The target is an amino acid ABC transporter substrate-binding protein of the PAAT family, from Acetobacteraceae.

Target sequence: MVANFEMNAARAQIQPPGHTPPAAATRPPAAAPPAQAQPPAQPPARNPAEPALSPPPPDRLALIRSRGELAVCIWPDYFAVSYRNPRNSELEGLDIDMARALANRLLVQLRFVETNFAEFMDRLEAGACDIAMMGVGILPARQQRVAFSKPYMTSSIYAVTTRESNRVTRWEDVDTVGTVVAVAAGTLAEPLMRRSLKQAEVMVVRAPRTRESEVQAGRADVFISDFAYTRRMLLMHEWARVIEAPDRFGETLYGYAVPRGDAPWLAEVNSFLTVAKADGTLARAGARHGLGSILVY

Starting binder: MSEPEKLKKEFDEVKKEIQEKYGDDLTEEQIFEYLRLVQEFSYLHAFYKNEDEETKKEDLKNMKKTLKELKKLLKEIKEQVKKKK

Here is the predicted structure of the unmutated complex.
Amino acid sequence: MVANFEMNAARAQIQPPGHTPPAAATRPPAAAPPAQAQPPAQPPARNPAEPALSPPPPDRLALIRSRGELAVCIWPDYFAVSYRNPRNSELEGLDIDMARALANRLLVQLRFVETNFAEFMDRLEAGACDIAMMGVGILPARQQRVAFSKPYMTSSIYAVTTRESNRVTRWEDVDTVGTVVAVAAGTLAEPLMRRSLKQAEVMVVRAPRTRESEVQAGRADVFISDFAYTRRMLLMHEWARVIEAPDRFGETLYGYAVPRGDAPWLAEVNSFLTVAKADGTLARAGARHGLGSILVY
Amino acid sequence: MSEPEKLKKEFDEVKKEIQEKYGDDLTEEQIFEYLRLVQEFSYLHAFYKNEDEETKKEDLKNMKKTLKELKKLLKEIKEQVKKKK
């Protein structure tokens, strides 16, 4: 299972297509890529009697500019981040906006490559896309295969209880004698809560049972969740009350993933992020998709 | 065709019908439910072949459940549209 918070499904403040600002006019196609140059631009072949030397370092930025196109891996089923709107079949989301901004900065066309969390690193390694912009959590196992930009988004830990609860009304009440804290099996919340709670009891909840049903039934006093699941609970359940954990407790940071060993390309992506964080590009994308509170500057 | 691929084909047919025939008829709550189901199915299908047999059995069960929920959503949308004429 991908460790990007419990599926990252948030009911961000989705506006119906009719209330979305008009999409920018479709850019005219970039000038046709340069006619393929005659082979004389090839690097000189080495003397045939010598063994081939190590290949040159990757230079994806040069490839992107030569091709006139930025290839961005996305998971098109990732609500608020990179998803296909069922009303008009258009891709929308924070990282769709950011991908457009990056392509515009590079003065190239944008192409999306649809993938998923099981395959995106294979695609990056194969060169099928230049960058993954699909809300990718920065995890040690992933860092062994791909390089990450500076973080741009995060997820915090939330406690969800009932509006009628007298036992849990603020975060400090969670770890008290007699309190039962529900966590979903297989999520990062389980080891985090076992390590962090000193007085409260941890209840591990497994499918088909749900954390919300255990709290609603009174078998648990509170459950632990991430941003996306918590917003869903507020939208679906009038009884739900949300308590935010203290700063950076249980936090997962998100970055853009690129092939390893390409320092110039990684530096360009980080430069883009620095500018986008400073000039309001990231903030506007976050506000548009209901993700403003979890951006990292 | 393997069972997860057969389920994906069926899921995609329902998804396509909702999107192409009823996209303008969706309420905000129905859009949220549609997106939740699509995300869940897509995740399970993407990881299916790389899991052990116990997890594969559970993933298949959850894919079938998610497909049933999407079919239920489509039925609700169709009934809603008929009542509006």

All structures and binding outcomes here are predictions drawn from modelled interfaces, and none has been measured.

## Candidate 1: positions 42 and 46

Relative to the starting design, S42F with A46L is predicted to strongly disfavor complex formation. Both positions lie on the binder's second helix, where S42 hydrogen-bonds to target W75 and D77, and A46 rests against target N116. The mutant cannot be placed reliably, so its contacts are unknown. Bulky side chains may not fit at such close quarters, and phenylalanine cannot reproduce the serine's hydrogen bonds. Neither mutation is kept.

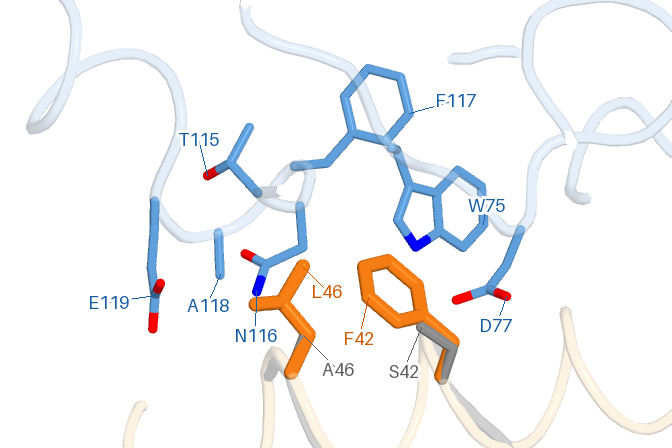
S42F and A46L are overlaid on the earlier pose near target W75, D77 and N116, with old side chains gray, new ones orange and target residues blue. These views use one predicted model apiece and draw its polar contacts as dashes; the discussion ignores those that don't recur across predictions.

## Candidate 2: positions 38 and 39

If V38G and Q39D are introduced, the predicted verdict for binding is impairment. In helix 2, V38 touches target D77, while Q39 lies against target W75 and hydrogen-bonds to the backbone of F79. In the repositioned mutant, G38 makes no consistent contact, and D39 instead forms a hydrogen bond with target Y83 and a salt bridge with R232. These apparently fail to compensate, and glycine may also weaken the helix. The starting design stands.

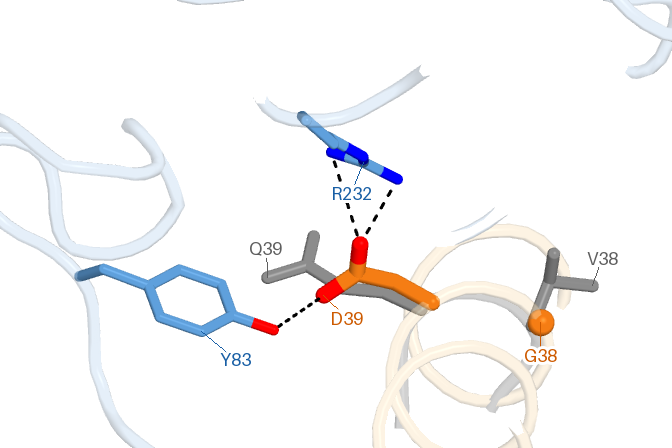
Q39D and V38G are shown with target Y83 and R232, the old binder overlaid on the new pose.

## Candidate 3: positions 34 and 50

In this binder, Y34I with N50Y is predicted to boost binding. Isoleucine preserves the tyrosine's contact with target P86. At the far end of helix 2, N50 only grazes target A118, whereas Y50 lies against both A118 and A30. The binder also moves, bringing its Q19 to target S89. The ring's larger surface is a plausible source of the gain, although the mutations are not separated. This becomes the best design so far.

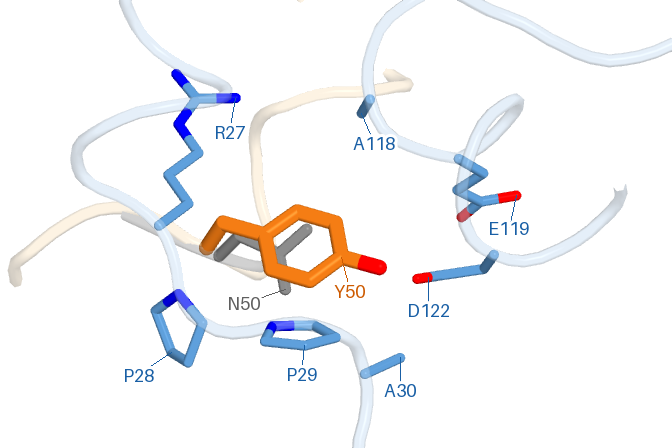
N50Y is shown near target A30, A118 and E119, the old binder overlaid on the new pose.

## Candidate 4: positions 31 and 32

Relative to the best design so far, I31F with F32Y is predicted to strongly favor complex formation. Near the start of helix 2, F31 retains the isoleucine's contacts with target P86 and R87 and adds N85. Y32 stays against target F79 but exchanges R232 for L235, and in the adjusted pose binder R36 meets R232. A broad ring at position 31 probably covers the target's loop better than a branched side chain. Both mutations are carried forward.

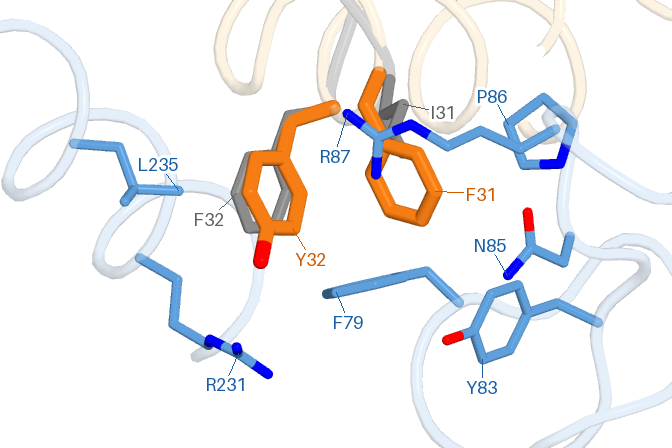
I31F and F32Y are shown with target F79, N85, P86, R87 and L235, the old binder overlaid on the new pose.

## Candidate 5: positions 43 and 50

If Y43L and Y50L are introduced, the computed verdict is severe impairment of binding. Binder Y43 touches target M7, R11 and W75, and Y50 now lies on target A118 and hydrogen-bonds to E119. Neither leucine holds a lasting contact, and the displaced binder also loses the contacts of Q19 with target P86 and of R36 with target R232. Leucine may lack the reach and flat face of the rings. The pair is discarded.

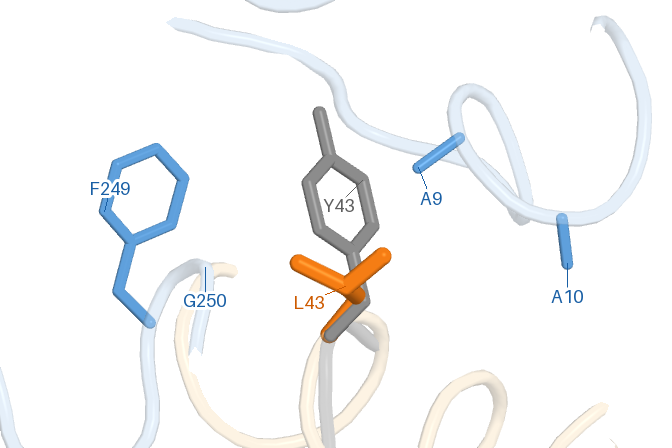
Y43L is shown with target A9, A10, F249 and G250, the old binder overlaid on the new pose.

## Candidate 6: positions 19, 34 and 50

In this binder, Q19A, I34Y and Y50K together leave predicted binding about the same. A19, in helix 1, keeps target P86 but loses S89, and Y34 touches P86 as isoleucine does. K50 still reaches target A118 but lacks the hydrogen bond to E119. As the binder resettles, its K15 gains a salt bridge with target D77, while its K49 loses one with E119 and its L35 leaves P86. Gains and losses may cancel, and a ring at position 50 appears dispensable. None of the three is retained.

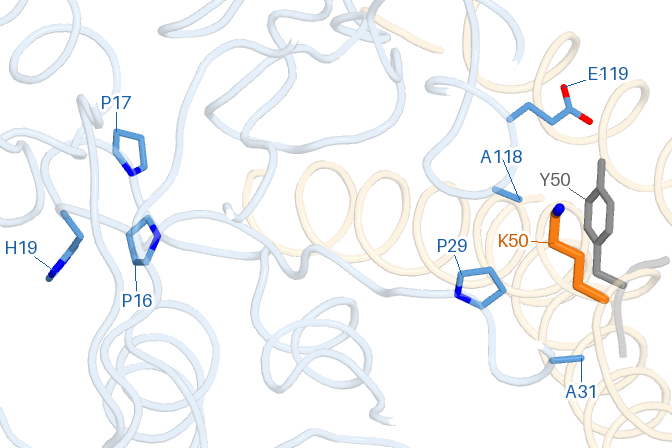
Y50K is shown near target A118 and E119.

## Candidate 7: positions 31 and 46

Relative to the best design so far, F31I with A46R is predicted to strongly disfavor complex formation. The mutations replace the ring on target N85, P86 and R87 and put a long, charged side chain beside target N116. No dependable complex emerges. Because earlier designs dock with I31, crowding at position 46 is a reasonable suspect, though the reversion probably costs something too. Both are dropped.

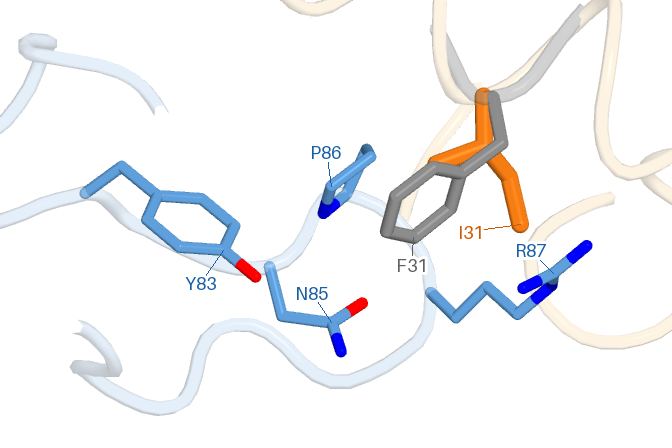
F31I is overlaid on the earlier pose beside target Y83, N85, P86 and R87.

## Candidate 8: positions 43 and 47

If Y43F and F47R are introduced, the predicted verdict for binding is essentially no change. The binder moves, and F43 only brushes target W75, where tyrosine also reaches M7 and R11. R47 gives up the phenylalanine's contacts with target F117 and A118 for a marginal one with G186. The contacts do not explain why these losses are tolerated. The best design so far is unchanged.

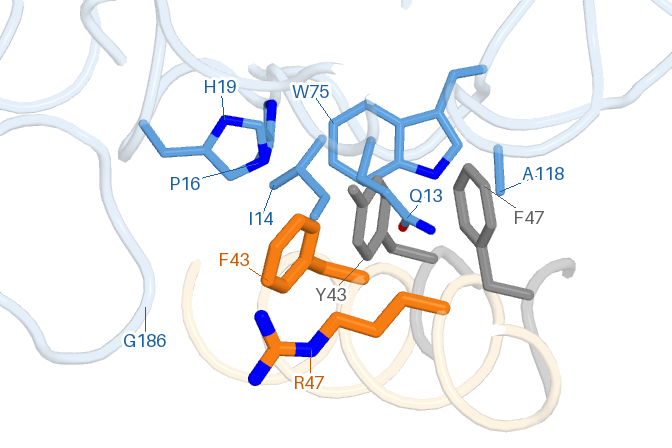
Y43F and F47R are shown with target W75, A118 and G186.

## Candidate 9: positions 19, 28 and 35

In this binder, Q19L, E28D and L35S together are predicted to reduce binding sharply. Beforehand, Q19 touches target P86 and S89, E28 skims R87, and L35 sits among F79, Y83 and P86. The mutant has no trustworthy placement. A polar serine may suit that largely nonpolar patch poorly, but the three effects cannot be separated. The set is not kept.

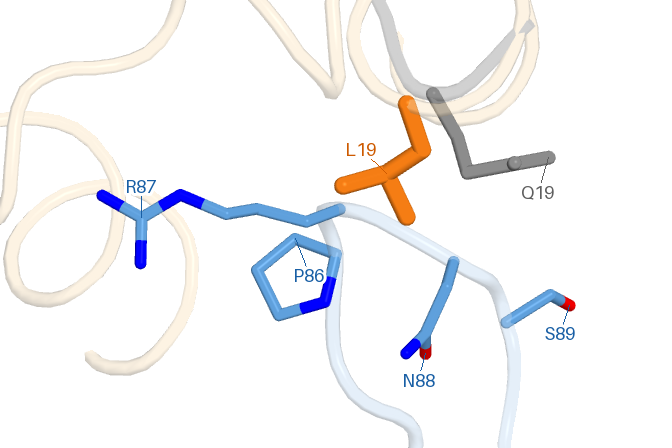
Q19L is overlaid on the earlier pose beside target P86, R87, N88 and S89.

## Candidate 10: positions 39 and 42

Relative to the best design so far, Q39E with S42K is predicted to strongly disfavor complex formation, and no credible bound arrangement is found. Glutamate lacks the amide donor with which Q39 may bond to the backbone of target F79. Lysine could in principle pair with target D77, but is probably too long for the place S42 occupies against W75 and D77. Both original residues stay.

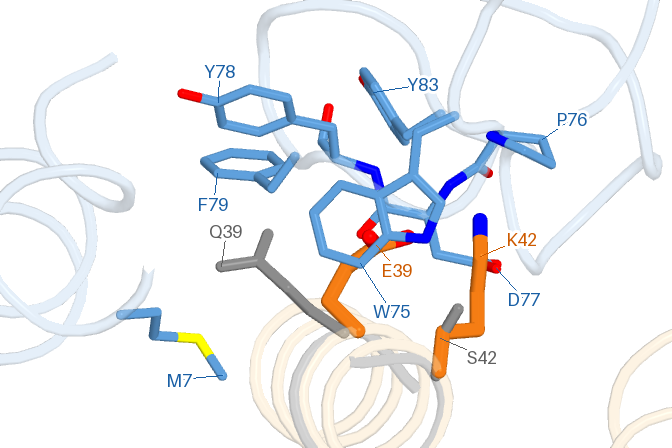
Q39E and S42K are overlaid on the earlier pose near target W75, D77 and F79.

## Candidate 11: positions 36 and 46

If R36F and A46S are introduced, the predicted verdict for binding is improvement. In helix 2, R36 holds a positive charge close to target R232. F36 removes that pairing and lies against target F79, R232, L235 and M236, while a change in pose brings binder E33 to M236. S46 remains small and keeps the contact with target N116. Relieved repulsion and wider nonpolar contact likely account for the gain, and both mutations are carried forward.

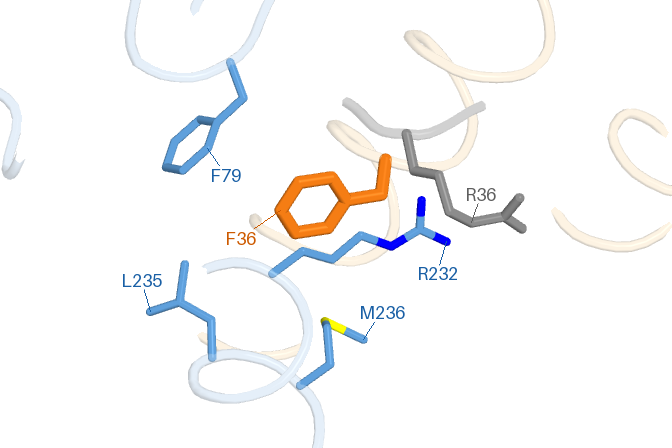
R36F is shown with target F79, R232, L235 and M236.

## Candidate 12: positions 26, 40 and 47

In this binder, L26W, E40Q and F47K together are predicted to reduce binding greatly. In the loop before helix 2, W26 touches target P86 and R87 but loses the leucine's backbone hydrogen bond to R87. Q40, like E40, hardly reaches target R232. K47 trades contacts with target R11, F117 and A118 for faint ones with A10 and A118, and binder Q19 slips away from target S89. Since arginine is tolerated at position 47 in candidate 8, losing that ring may not be the whole explanation. All three are set aside.

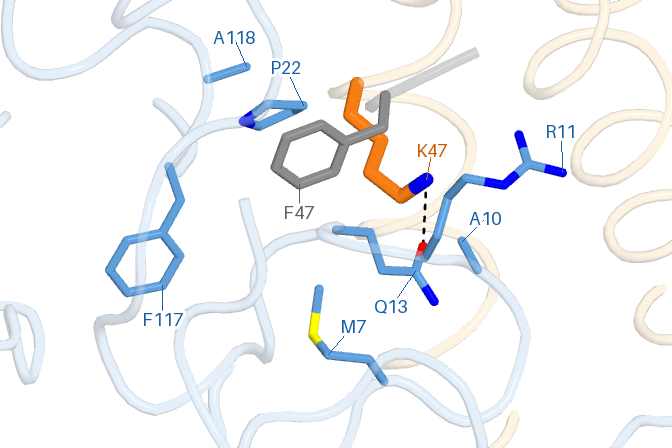
F47K is shown near target A10, R11, F117 and A118.

## Candidate 13: positions 33, 38 and 43

Relative to the best design so far, E33D, V38L and Y43T together are predicted to strongly disfavor complex formation. D33 exchanges target M236 for a salt bridge with R232, L38 scarcely meets target D77, and T43 keeps M7 but loses R11 and W75. In the altered pose, target F79 loses both its contact with binder F36 and its hydrogen bond with Q39. As in candidate 5, the decline accompanies a nonaromatic residue at position 43. None is kept.

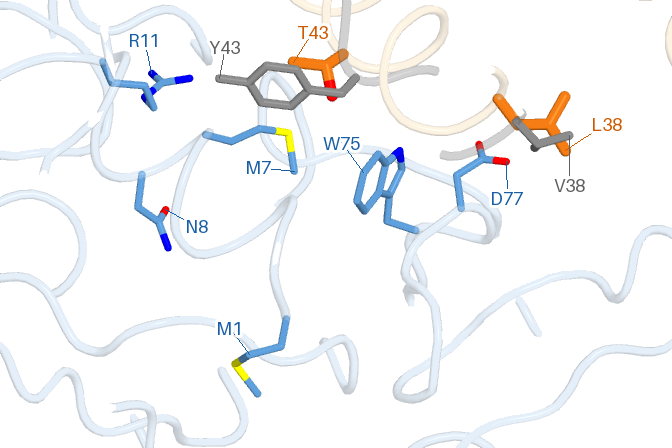
Y43T and V38L are shown with target M7, R11, W75 and D77.

## Candidate 14: positions 26 and 31

If L26M and F31Y are introduced, the computed verdict for binding is no appreciable change. M26 preserves the contact with target P86 and the backbone hydrogen bond to R87, and also rests against R87. Y31 keeps P86 and R87 but loses target N85. A flexible nonpolar chain and another aromatic ring seem adequate substitutes, but neither is adopted.

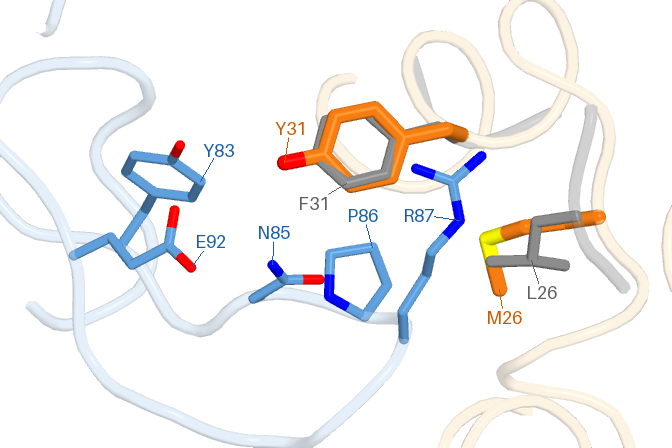
F31Y and L26M are shown with target N85, P86 and R87.

## Candidate 15: positions 28, 35 and 40

In this binder, E28D, L35A and E40D together are predicted to boost binding. Where the glutamates make only glancing contact, D28 forms a salt bridge with target R87 and D40 forms one with target R232. A35 retains only target F79, giving up Y83 and P86, and binder F31 now reaches Y83. Binder L26 gains a contact with target R87 and T27 a backbone hydrogen bond to it, although Q19 leaves P86. The smaller side chains may allow a closer fit. E28D also appears in candidate 9, so it does not ensure a gain by itself. All three are kept.

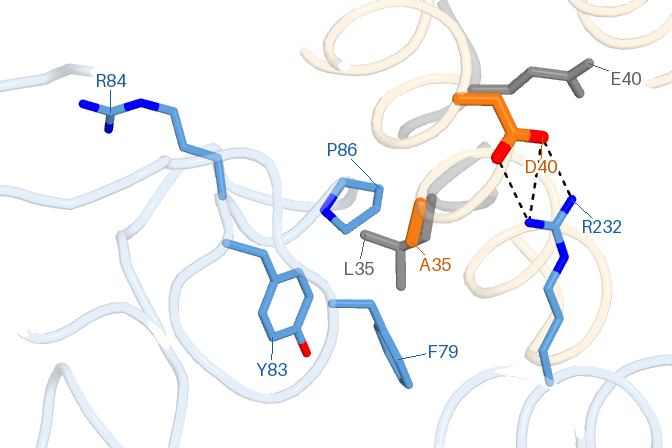
L35A and E40D are shown with target F79, Y83, P86 and R232.

## Candidate 16: positions 31 and 35

Relative to the best design so far, F31V with A35K is predicted to strongly disfavor complex formation, and the mutant's position on the target is unresolved. Valine probably cannot span target Y83, N85, P86 and R87 as F31 does, and lysine puts a long, charged chain where A35 meets target F79. Both mutations are dropped.

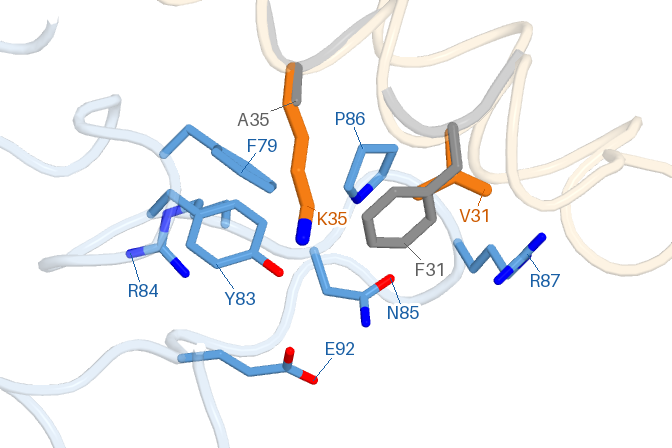
F31V and A35K are overlaid on the earlier pose near target F79, Y83, P86 and R87.

## What the predictions favor

The best design overall is candidate 15, which carries E28D, I31F, F32Y, Y34I, L35A, R36F, E40D, A46S and N50Y. Its interface is modelled with confidence, and its predicted binding is far better than that of the starting design.

Final binder: MSEPEKLKKEFDEVKKEIQEKYGDDLTDEQFYEIAFLVQDFSYLHSFYKYEDEETKKEDLKNMKKTLKELKKLLKEIKEQVKKKK

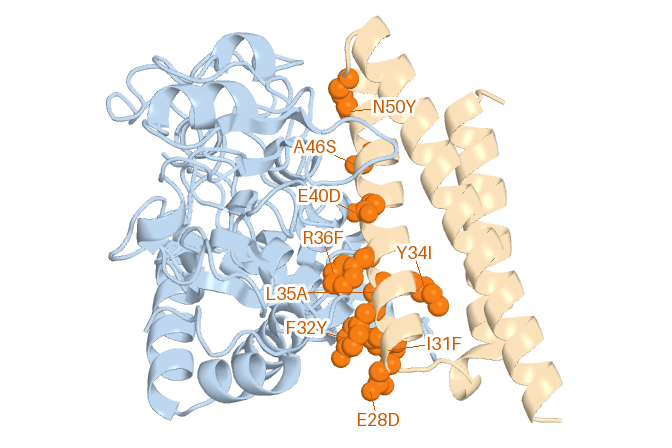
The final complex is shown with the target pale blue, the binder pale orange and side chains that differ from the start as orange spheres.

Helix 2 and the loop before it carry most of the interface. Because every candidate combines mutations, preferences at single positions are inferences. The predictions favor aromatic residues at binder position 31, against target Y83 to R87; at 32 and 36, against the patch around target F79 and L235; and at 43, beside target W75. They favor aspartates at 28 and 40, opposite target R87 and R232, and leucine or methionine at 26, with its backbone bonded to R87. In the middle of the helix, they favor a nonpolar residue at 35, valine at 38, the hydrogen-bonding Q39 and S42, and alanine or serine at 46. Positions 34, 47 and 50 appear more permissive.

The features to avoid are large side chains at 42 or 46, acids at 39, serine or lysine at 35, loss of the ring at 31 or 43, and a positive charge facing target R232.